# Nanobody variants against a bacterial acylphosphatase

Target, a bacterial acylphosphatase: MVKKRMKIRIYGRVQGVSYRFEARTMARYLGVKGLVKNMADGSVYAEAEAGEKALGGFVSWCRKGPDFARVERVETEEMPVQGDDVFDIKL

Starting nanobody, numbered sequentially along the chain: QVQLQESGGGLVQAGGSLRLSCTTSGFTSSLPSIEWFRQAPGEEREFVGAIVIESGRTYYADSVKGRFTISRDNAKNTFYLQMNSLKTEDTAVYYCAADDSRYSMGHEMDYWGQGTQVTVSS

Backbone model:
């Protein structure tokens, strides 16, 4: 299976609503590796590495987020695969 | 500060059913989810399913989808894993686990139960 990696920036009311924790749960569910963290400007940043179907599912979830989140915009850009073995919540 | 305890494991014939319980105690108001894992001898621990506490949304690994159901007792800090149509490959120690949204970092769950053995015989 050919893996791709995406960097993802999520804007809106997305911090303080369990976004990062639910993202890690989704990553376990979908088999996605990478990272997620809060950014100083109030956005959430993620990198996701998986096969195309799993990656699409993860990005689709990012557009919705947790129930208390209000996602206003999601930006994505492909980046080189890095071979992560886990999905981490970062500082 | 948070404790998880699994119960309900045992020996069951293939095709049978079991219900596991995960009882939570301590400061549980900051848990975003409860997740179930299992580990067979000589294997790595694998994800079984999860329930997002706030929404009630559930997720299941492909190997158990349609056979396992996660639910919650609304009045109690107890979560259930209903396992139907059990197969011999479901034999494992089953764990419930949780993150704490106040402290959680990295890739590992913060809290784990001690596990409960499920053995499925043919």
């Amino acid at each position: 299976m050919v893996k791709k990696r995406m960097k993802i920036r999520i804007y809106g009311r997305v911090q303080g609503v369990s976004y990062r924790f639910e993202a890690r749960t989704m990553a376990r569910y979908l088999g996605v590796k990478g990272l997620v963290k809060n950014m100083a400007d109030g956005s959430v940043y993620a990198e996701a590495e998986a096969g195309e179907k799993a990656l699409g599912g993860f990005v689709s979830w990012c557009r919705k987020g947790p129930d208390f989140a209000r996602v206003e915009r999601v930006e994505t850009e492909e980046m080189p695969v890095q071979g992560d073995d886990v999905f981490d919540i970062k500082l | 500060q948070v404790q998880l305890q699994e119960s309900g494991g045992g020996l069951v014939q293939a095709g049978g059913s079991l219900r596991l319980s995960c009882t939570t105690s301590g400061f549980t108001s900051s848990l975003p989810s409860i997740e179930w894992f299992r580990q067979a001898p000589g294997e790595e621990r694998e994800f079984v399913g999860a329930i997002v506490i706030e929404s009630g949304r559930t997720y299941y690994a492909d190997s158990v989808k349609g056979r396992f159901t996660i639910s919650r007792d609304n009045a109690k800090n107890t979560f259930y894993l209903q396992m139907n149509s059990l197969k011999t490959e479901d034999t494992a120690v089953y764990y419930c686990a949780a993150d704490d949204s106040r402290y959680s970092m990295g890739h590992e769950m913060d809290y784990w139960g001690q596990g409960t053995q499920v053995t499925v015989s043919s």

All structures and binding outcomes here are computed predictions, and none comes from an experiment.

## CDR3 beside target F21, R24 and I89

Does S104G strengthen or weaken the predicted complex with the target? It is predicted to weaken it greatly. In the starting design, which is the running best, CDR3 residue S104 rests against target F21 and hydrogen-bonds to target R24. With glycine, the binder has no reliable placement. Losing the hydroxyl or loosening the loop could be responsible.

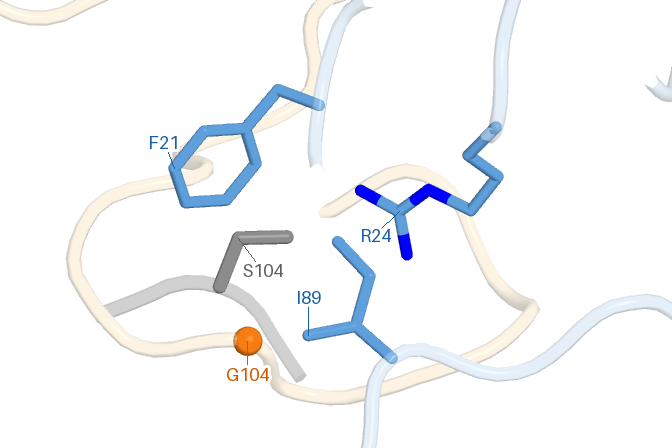
S104G is overlaid on the earlier design's pose, with the old side chain in gray, the new residue in orange and target F21, R24 and I89 in blue. Dashes in these pictures mark polar contacts in a single prediction; a bond that most other predictions lack is treated as absent in the text.

Is the G106L candidate predicted to bind less well than the running best? Yes, much weaker binding is predicted. The backbone of binder G106 hydrogen-bonds to target R24 and to the backbone of I89, in a target strand. Leucine leaves the binding geometry uncertain, plausibly because such a close approach of the main chains allows no room for a branched side chain.

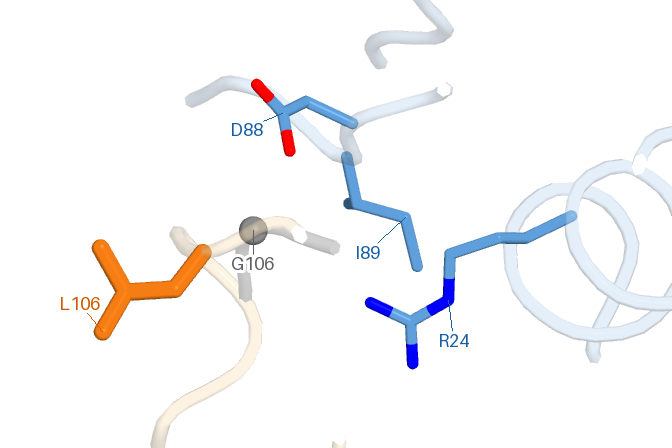
G106L is shown with target R24, D88 and I89.

What is the verdict on G106Y: tighter, looser or the same predicted binding? Far looser, by prediction. No dependable complex emerges in which to trace the glycine's bonds to target R24 and I89. Tyrosine offers a ring and a hydroxyl, but its bulk probably keeps the loop away from the strand.

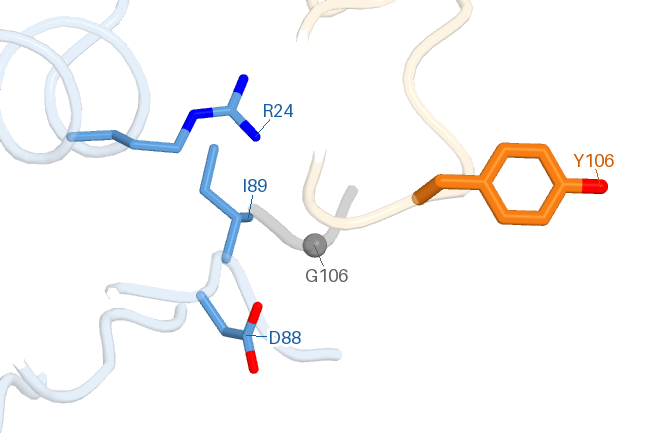
G106Y is laid onto the earlier design's pose beside target R24, D88 and I89.

## CDR2 and CDR1 at target D67, T25 and R28

Does S55T give this binder better predicted affinity than the running best has? No, the predicted affinity is much poorer. S55 in CDR2 only grazes target loop residue D67, yet the threonine candidate cannot be placed with confidence. So faint a contact does not explain the loss, though threonine's branching might disturb the shape of CDR2.

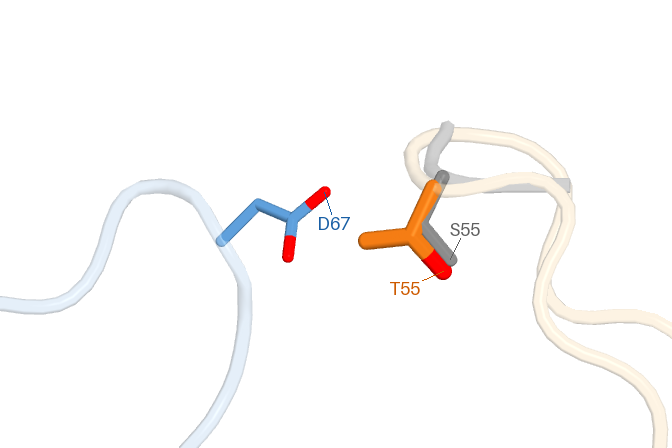
S55T is superimposed on the earlier design's pose near target D67.

Is the E35G candidate expected to keep, gain or lose binding? It is expected to lose a great deal. Binder E35, in CDR1, lies against target helix residues T25 and R28, hydrogen-bonding to the threonine and forming a salt bridge with the arginine. Glycine has no carboxylate to do this work, which probably explains why the candidate finds no convincing fit.

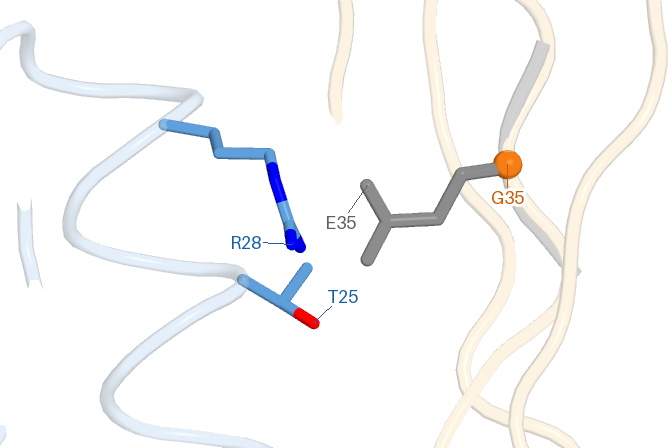
E35G appears on the earlier design's pose with target T25 and R28.

## CDR3 between the target's helix and strand

Does D99A strengthen or weaken the modelled complex? It weakens the modelled complex severely. D99 in CDR3 forms a salt bridge with target R24, and with alanine the binder's position becomes uncertain. Besides pairing charges, the aspartate may hold that arginine where other CDR3 residues can bond to it, something a methyl group cannot do.

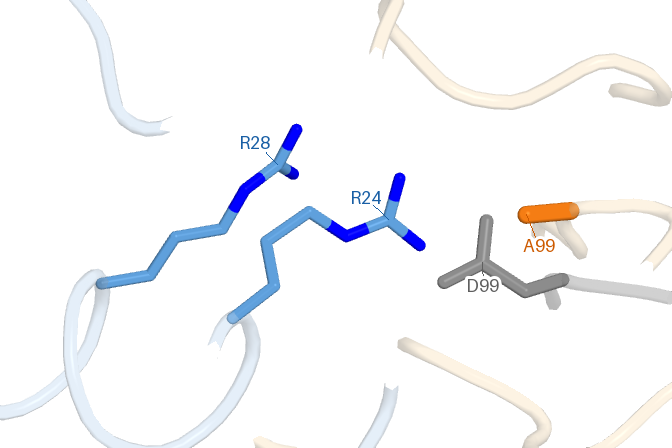
D99A is shown with target R24 and R28.

Is weaker binding predicted for S104K than for the running best? Yes, far weaker binding is predicted. The serine's contacts with target F21 and R24 give way to a complex with no trustworthy arrangement. Lysine is long and positively charged, so it may both crowd this spot and repel the arginine.

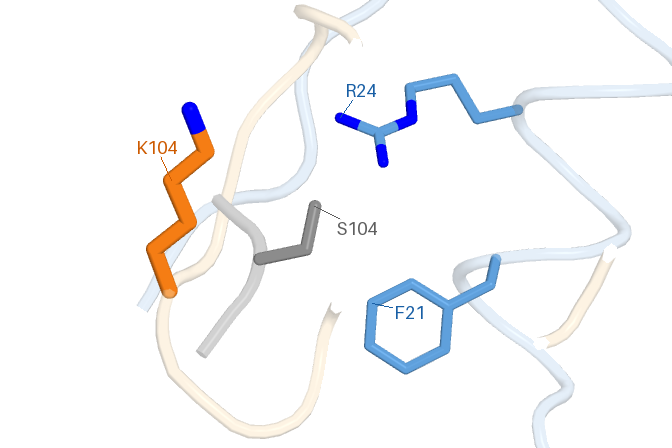
S104K is overlaid on the earlier design's pose next to target F21 and R24.

Is computed binding with H107S tighter, looser or the same? It is predicted to be tighter, and this candidate becomes the running best. Binder H107 touches target V86, bonds through its backbone to target R28 and D88, and also hydrogen-bonds to D88 through its side chain. Serine gives up that side-chain bond and keeps the rest. The contacts alone do not explain the gain, but a smaller residue may let the loop settle more comfortably.

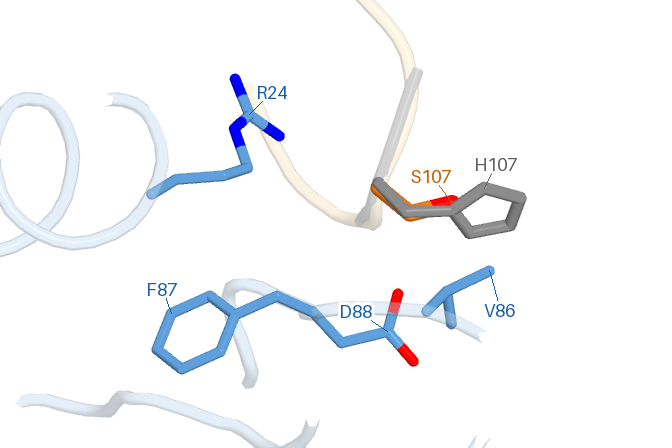
H107S is shown among target R24, V86, F87 and D88.

Does G106N, with H107S carried forward, give better predicted affinity than the running best has? No, the computed affinity is much poorer. Where glycine bonds through its backbone to target R24 and I89, asparagine yields no well-defined complex. A polar side chain fares like the aliphatic and aromatic ones, suggesting that the constraint is space or a backbone conformation suited to glycine.

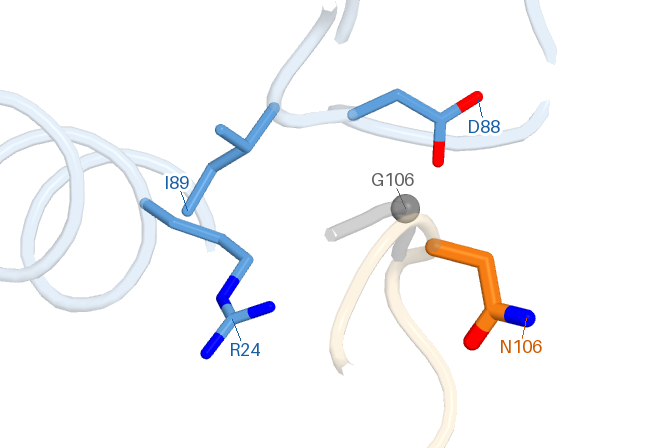
G106N is drawn beside target R24, D88 and I89.

## CDR2 along the target's loop and helix

Should the S55M candidate be expected to keep, gain or lose binding? It is expected to lose heavily. Binder S55 makes only glancing contact with target D67, and methionine leaves the binding mode unresolved. Methionine is unbranched, so branching cannot account for both this result and that of threonine. A need for a small residue in this part of CDR2 would fit both.

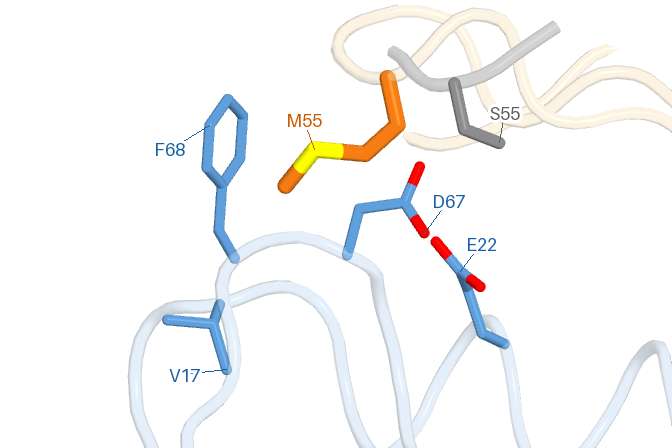
S55M is shown with target V17, E22, D67 and F68.

Does Y59T strengthen or weaken the modelled complex? It is predicted to weaken it sharply. Y59 in CDR2 lies against M26 and Y29 of the target helix, a nonpolar patch well suited to an aromatic ring. The threonine candidate has no reliable orientation on the target, probably because its short side chain cannot cover that surface.

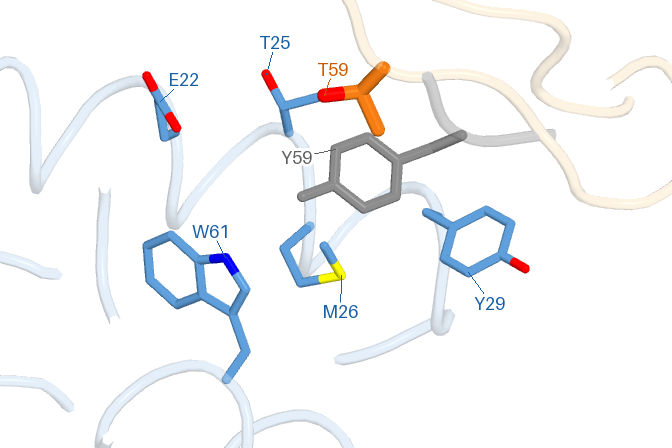
Y59T is shown with target E22, T25, M26, Y29 and W61.

## CDR3 and CDR1 around target F21

Is the S104G candidate, now made alongside H107S, expected to bind less well than the running best? No, better binding is expected, and S104G + H107S becomes the running best. Binder S104 rests on target F21 and hydrogen-bonds to R24, whereas glycine only brushes target F21 and I89. Elsewhere, binder P32 gains contact with target S18.

The same replacement is strongly unfavorable in the starting design, and the two backgrounds differ only at binder position 107. Glycine's flexibility may help the loop adjust only once the histidine is gone. A replacement's effect can thus reverse when a neighbor changes.

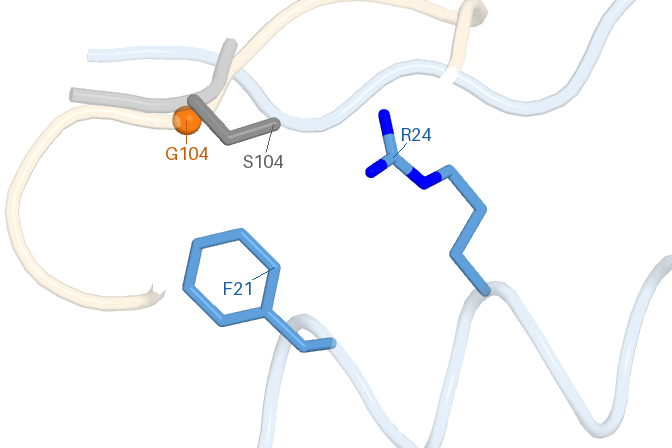
S104G is shown beside target F21 and R24.

What is the verdict on S29F: tighter, looser or the same modelled binding? Predicted binding is about the same, so the replacement is not carried forward. Neither serine nor phenylalanine at this CDR1 position makes lasting contact with the target, so the ring adds no interface. Binder P32 loses its packing against target S18, as does binder S101 against target F21, at no evident cost.

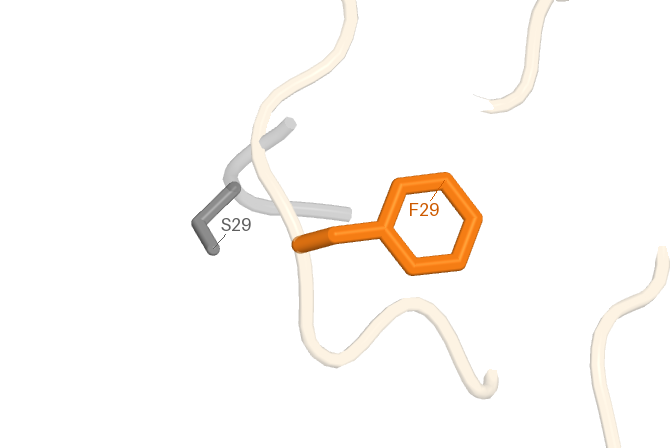
S29F is shown with no target residue near enough to be drawn.

## CDR2 near target D67 and F68

Does E54S give this binder better computed affinity than the running best has? Yes, better affinity is predicted, making E54S + S104G + H107S the running best. E54 in CDR2 leans on target F68, while serine only skims target E22, D67 and F68. Binder M105 also stops packing against target I89. Removing a negative charge near the target's acidic E22 and D67 may relieve enough repulsion to outweigh the lost contact.

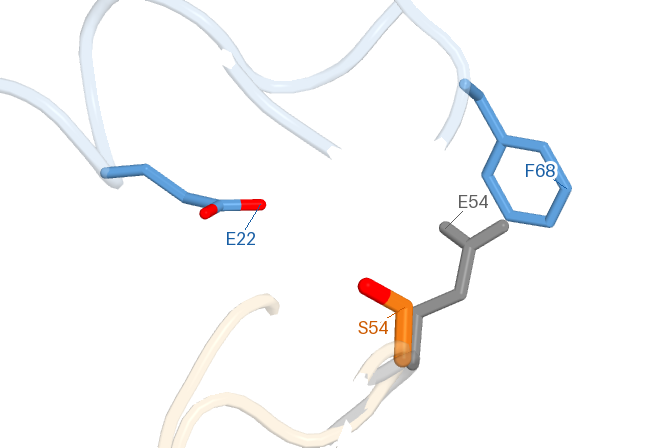
E54S is drawn with target E22 and F68.

Is the S55F candidate expected to keep, gain or lose binding? It is expected to lose binding. Phenylalanine presses against target D67 and F68, whereas binder S55 scarcely reaches D67. The added contact may come at the price of straining CDR2 or shielding the aspartate from water. The loss is milder than with threonine or methionine, although the backgrounds differ, and serine is preferred in each comparison.

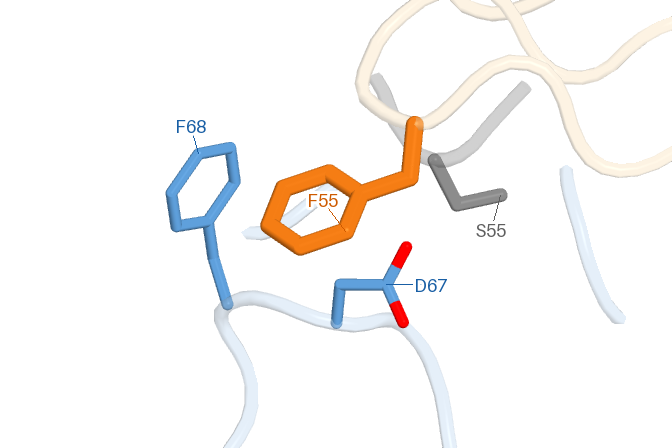
S55F is shown next to target D67 and F68.

## CDR3 and CDR1 across the strand and helix

Does S107A strengthen or weaken the modelled complex? It is predicted to do neither, and serine stays in the running best. Alanine keeps the backbone hydrogen bonds to target R28 and D88 and the contact with target V86. The serine hydroxyl therefore seems dispensable, which fits the idea that small size is what helps at this CDR3 position.

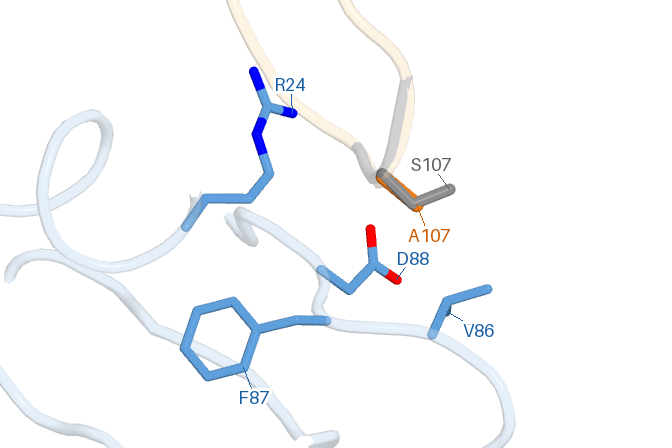
S107A is shown among target R24, V86, F87 and D88.

Would the S33G candidate be expected to bind less well than the running best? Yes, weaker binding is predicted. S33 in CDR1 lightly touches target T25, and glycine has no persistent contact. Binder P32 loses its packing against target S18, while binder S54 settles onto target F68. S29F loses the same S18 contact without penalty, so a more flexible CDR1 may be the better explanation.

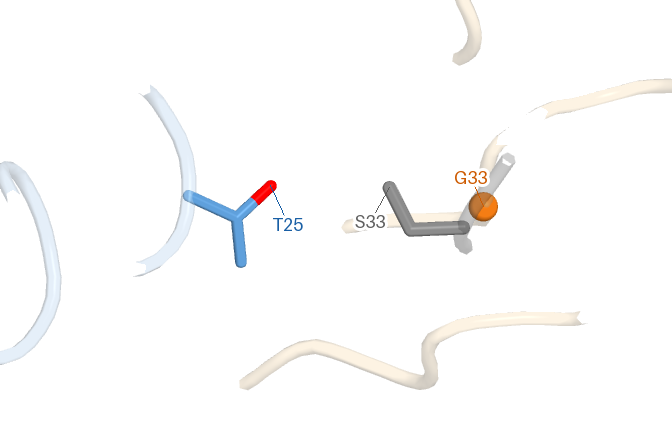
S33G is drawn beside target T25.

Is modelled binding with D99F tighter, looser or the same? It is predicted to be far looser. In the running best, binder D99 lies against target F21 and forms its salt bridge with target R24. A phenylalanine could in principle stack with F21, but this candidate has no credible docking arrangement. With small and large nonpolar residues both faring badly, the negative charge is probably what matters.

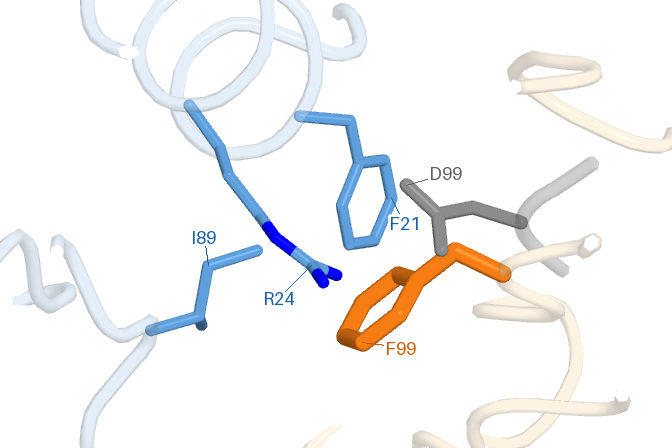
D99F is shown with target F21, R24 and I89.

## The whole interface

The best design overall is E54S + S104G + H107S. It is predicted to bind far better than the starting design, and its interface is modelled with confidence.

Final sequence: QVQLQESGGGLVQAGGSLRLSCTTSGFTSSLPSIEWFRQAPGEEREFVGAIVISSGRTYYADSVKGRFTISRDNAKNTFYLQMNSLKTEDTAVYYCAADDSRYGMGSEMDYWGQGTQVTVSS

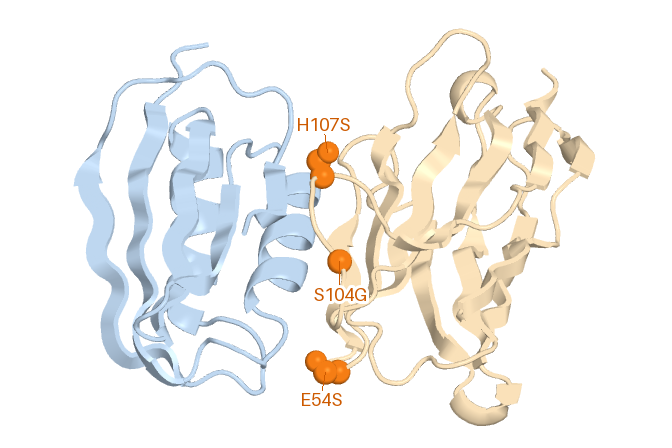
The whole final complex is shown with the target in pale blue, the binder in pale orange and the side chains that differ from the start as orange spheres.

The predictions favor acidic side chains facing the arginines of the target helix, with binder E35 at R28 and binder D99 at R24. They also favor the aromatic ring of binder Y59 over target M26 and Y29. Further packing comes from binder F37, F47 and M109 around target R28, binder P32 and S101 on target F21, binder V52 on target E22, and binder M105 on target K90 and L91, although no candidate tests these positions.

Along the target strand, the predictions favor a compact CDR3 that binds through its backbone. That means glycine at binder position 106, serine or alanine at 107, and glycine at 104 when serine occupies 107. Near target E22 and D67, they favor small, neutral serines at binder positions 54 and 55, and in CDR1 they prefer serine to glycine at 33.

The changes to avoid in the binder are removing the charge at 35 or 99, trading the ring at 59 for a short side chain, enlarging 55 or 106, placing lysine at 104, and pairing glycine at 104 with histidine at 107.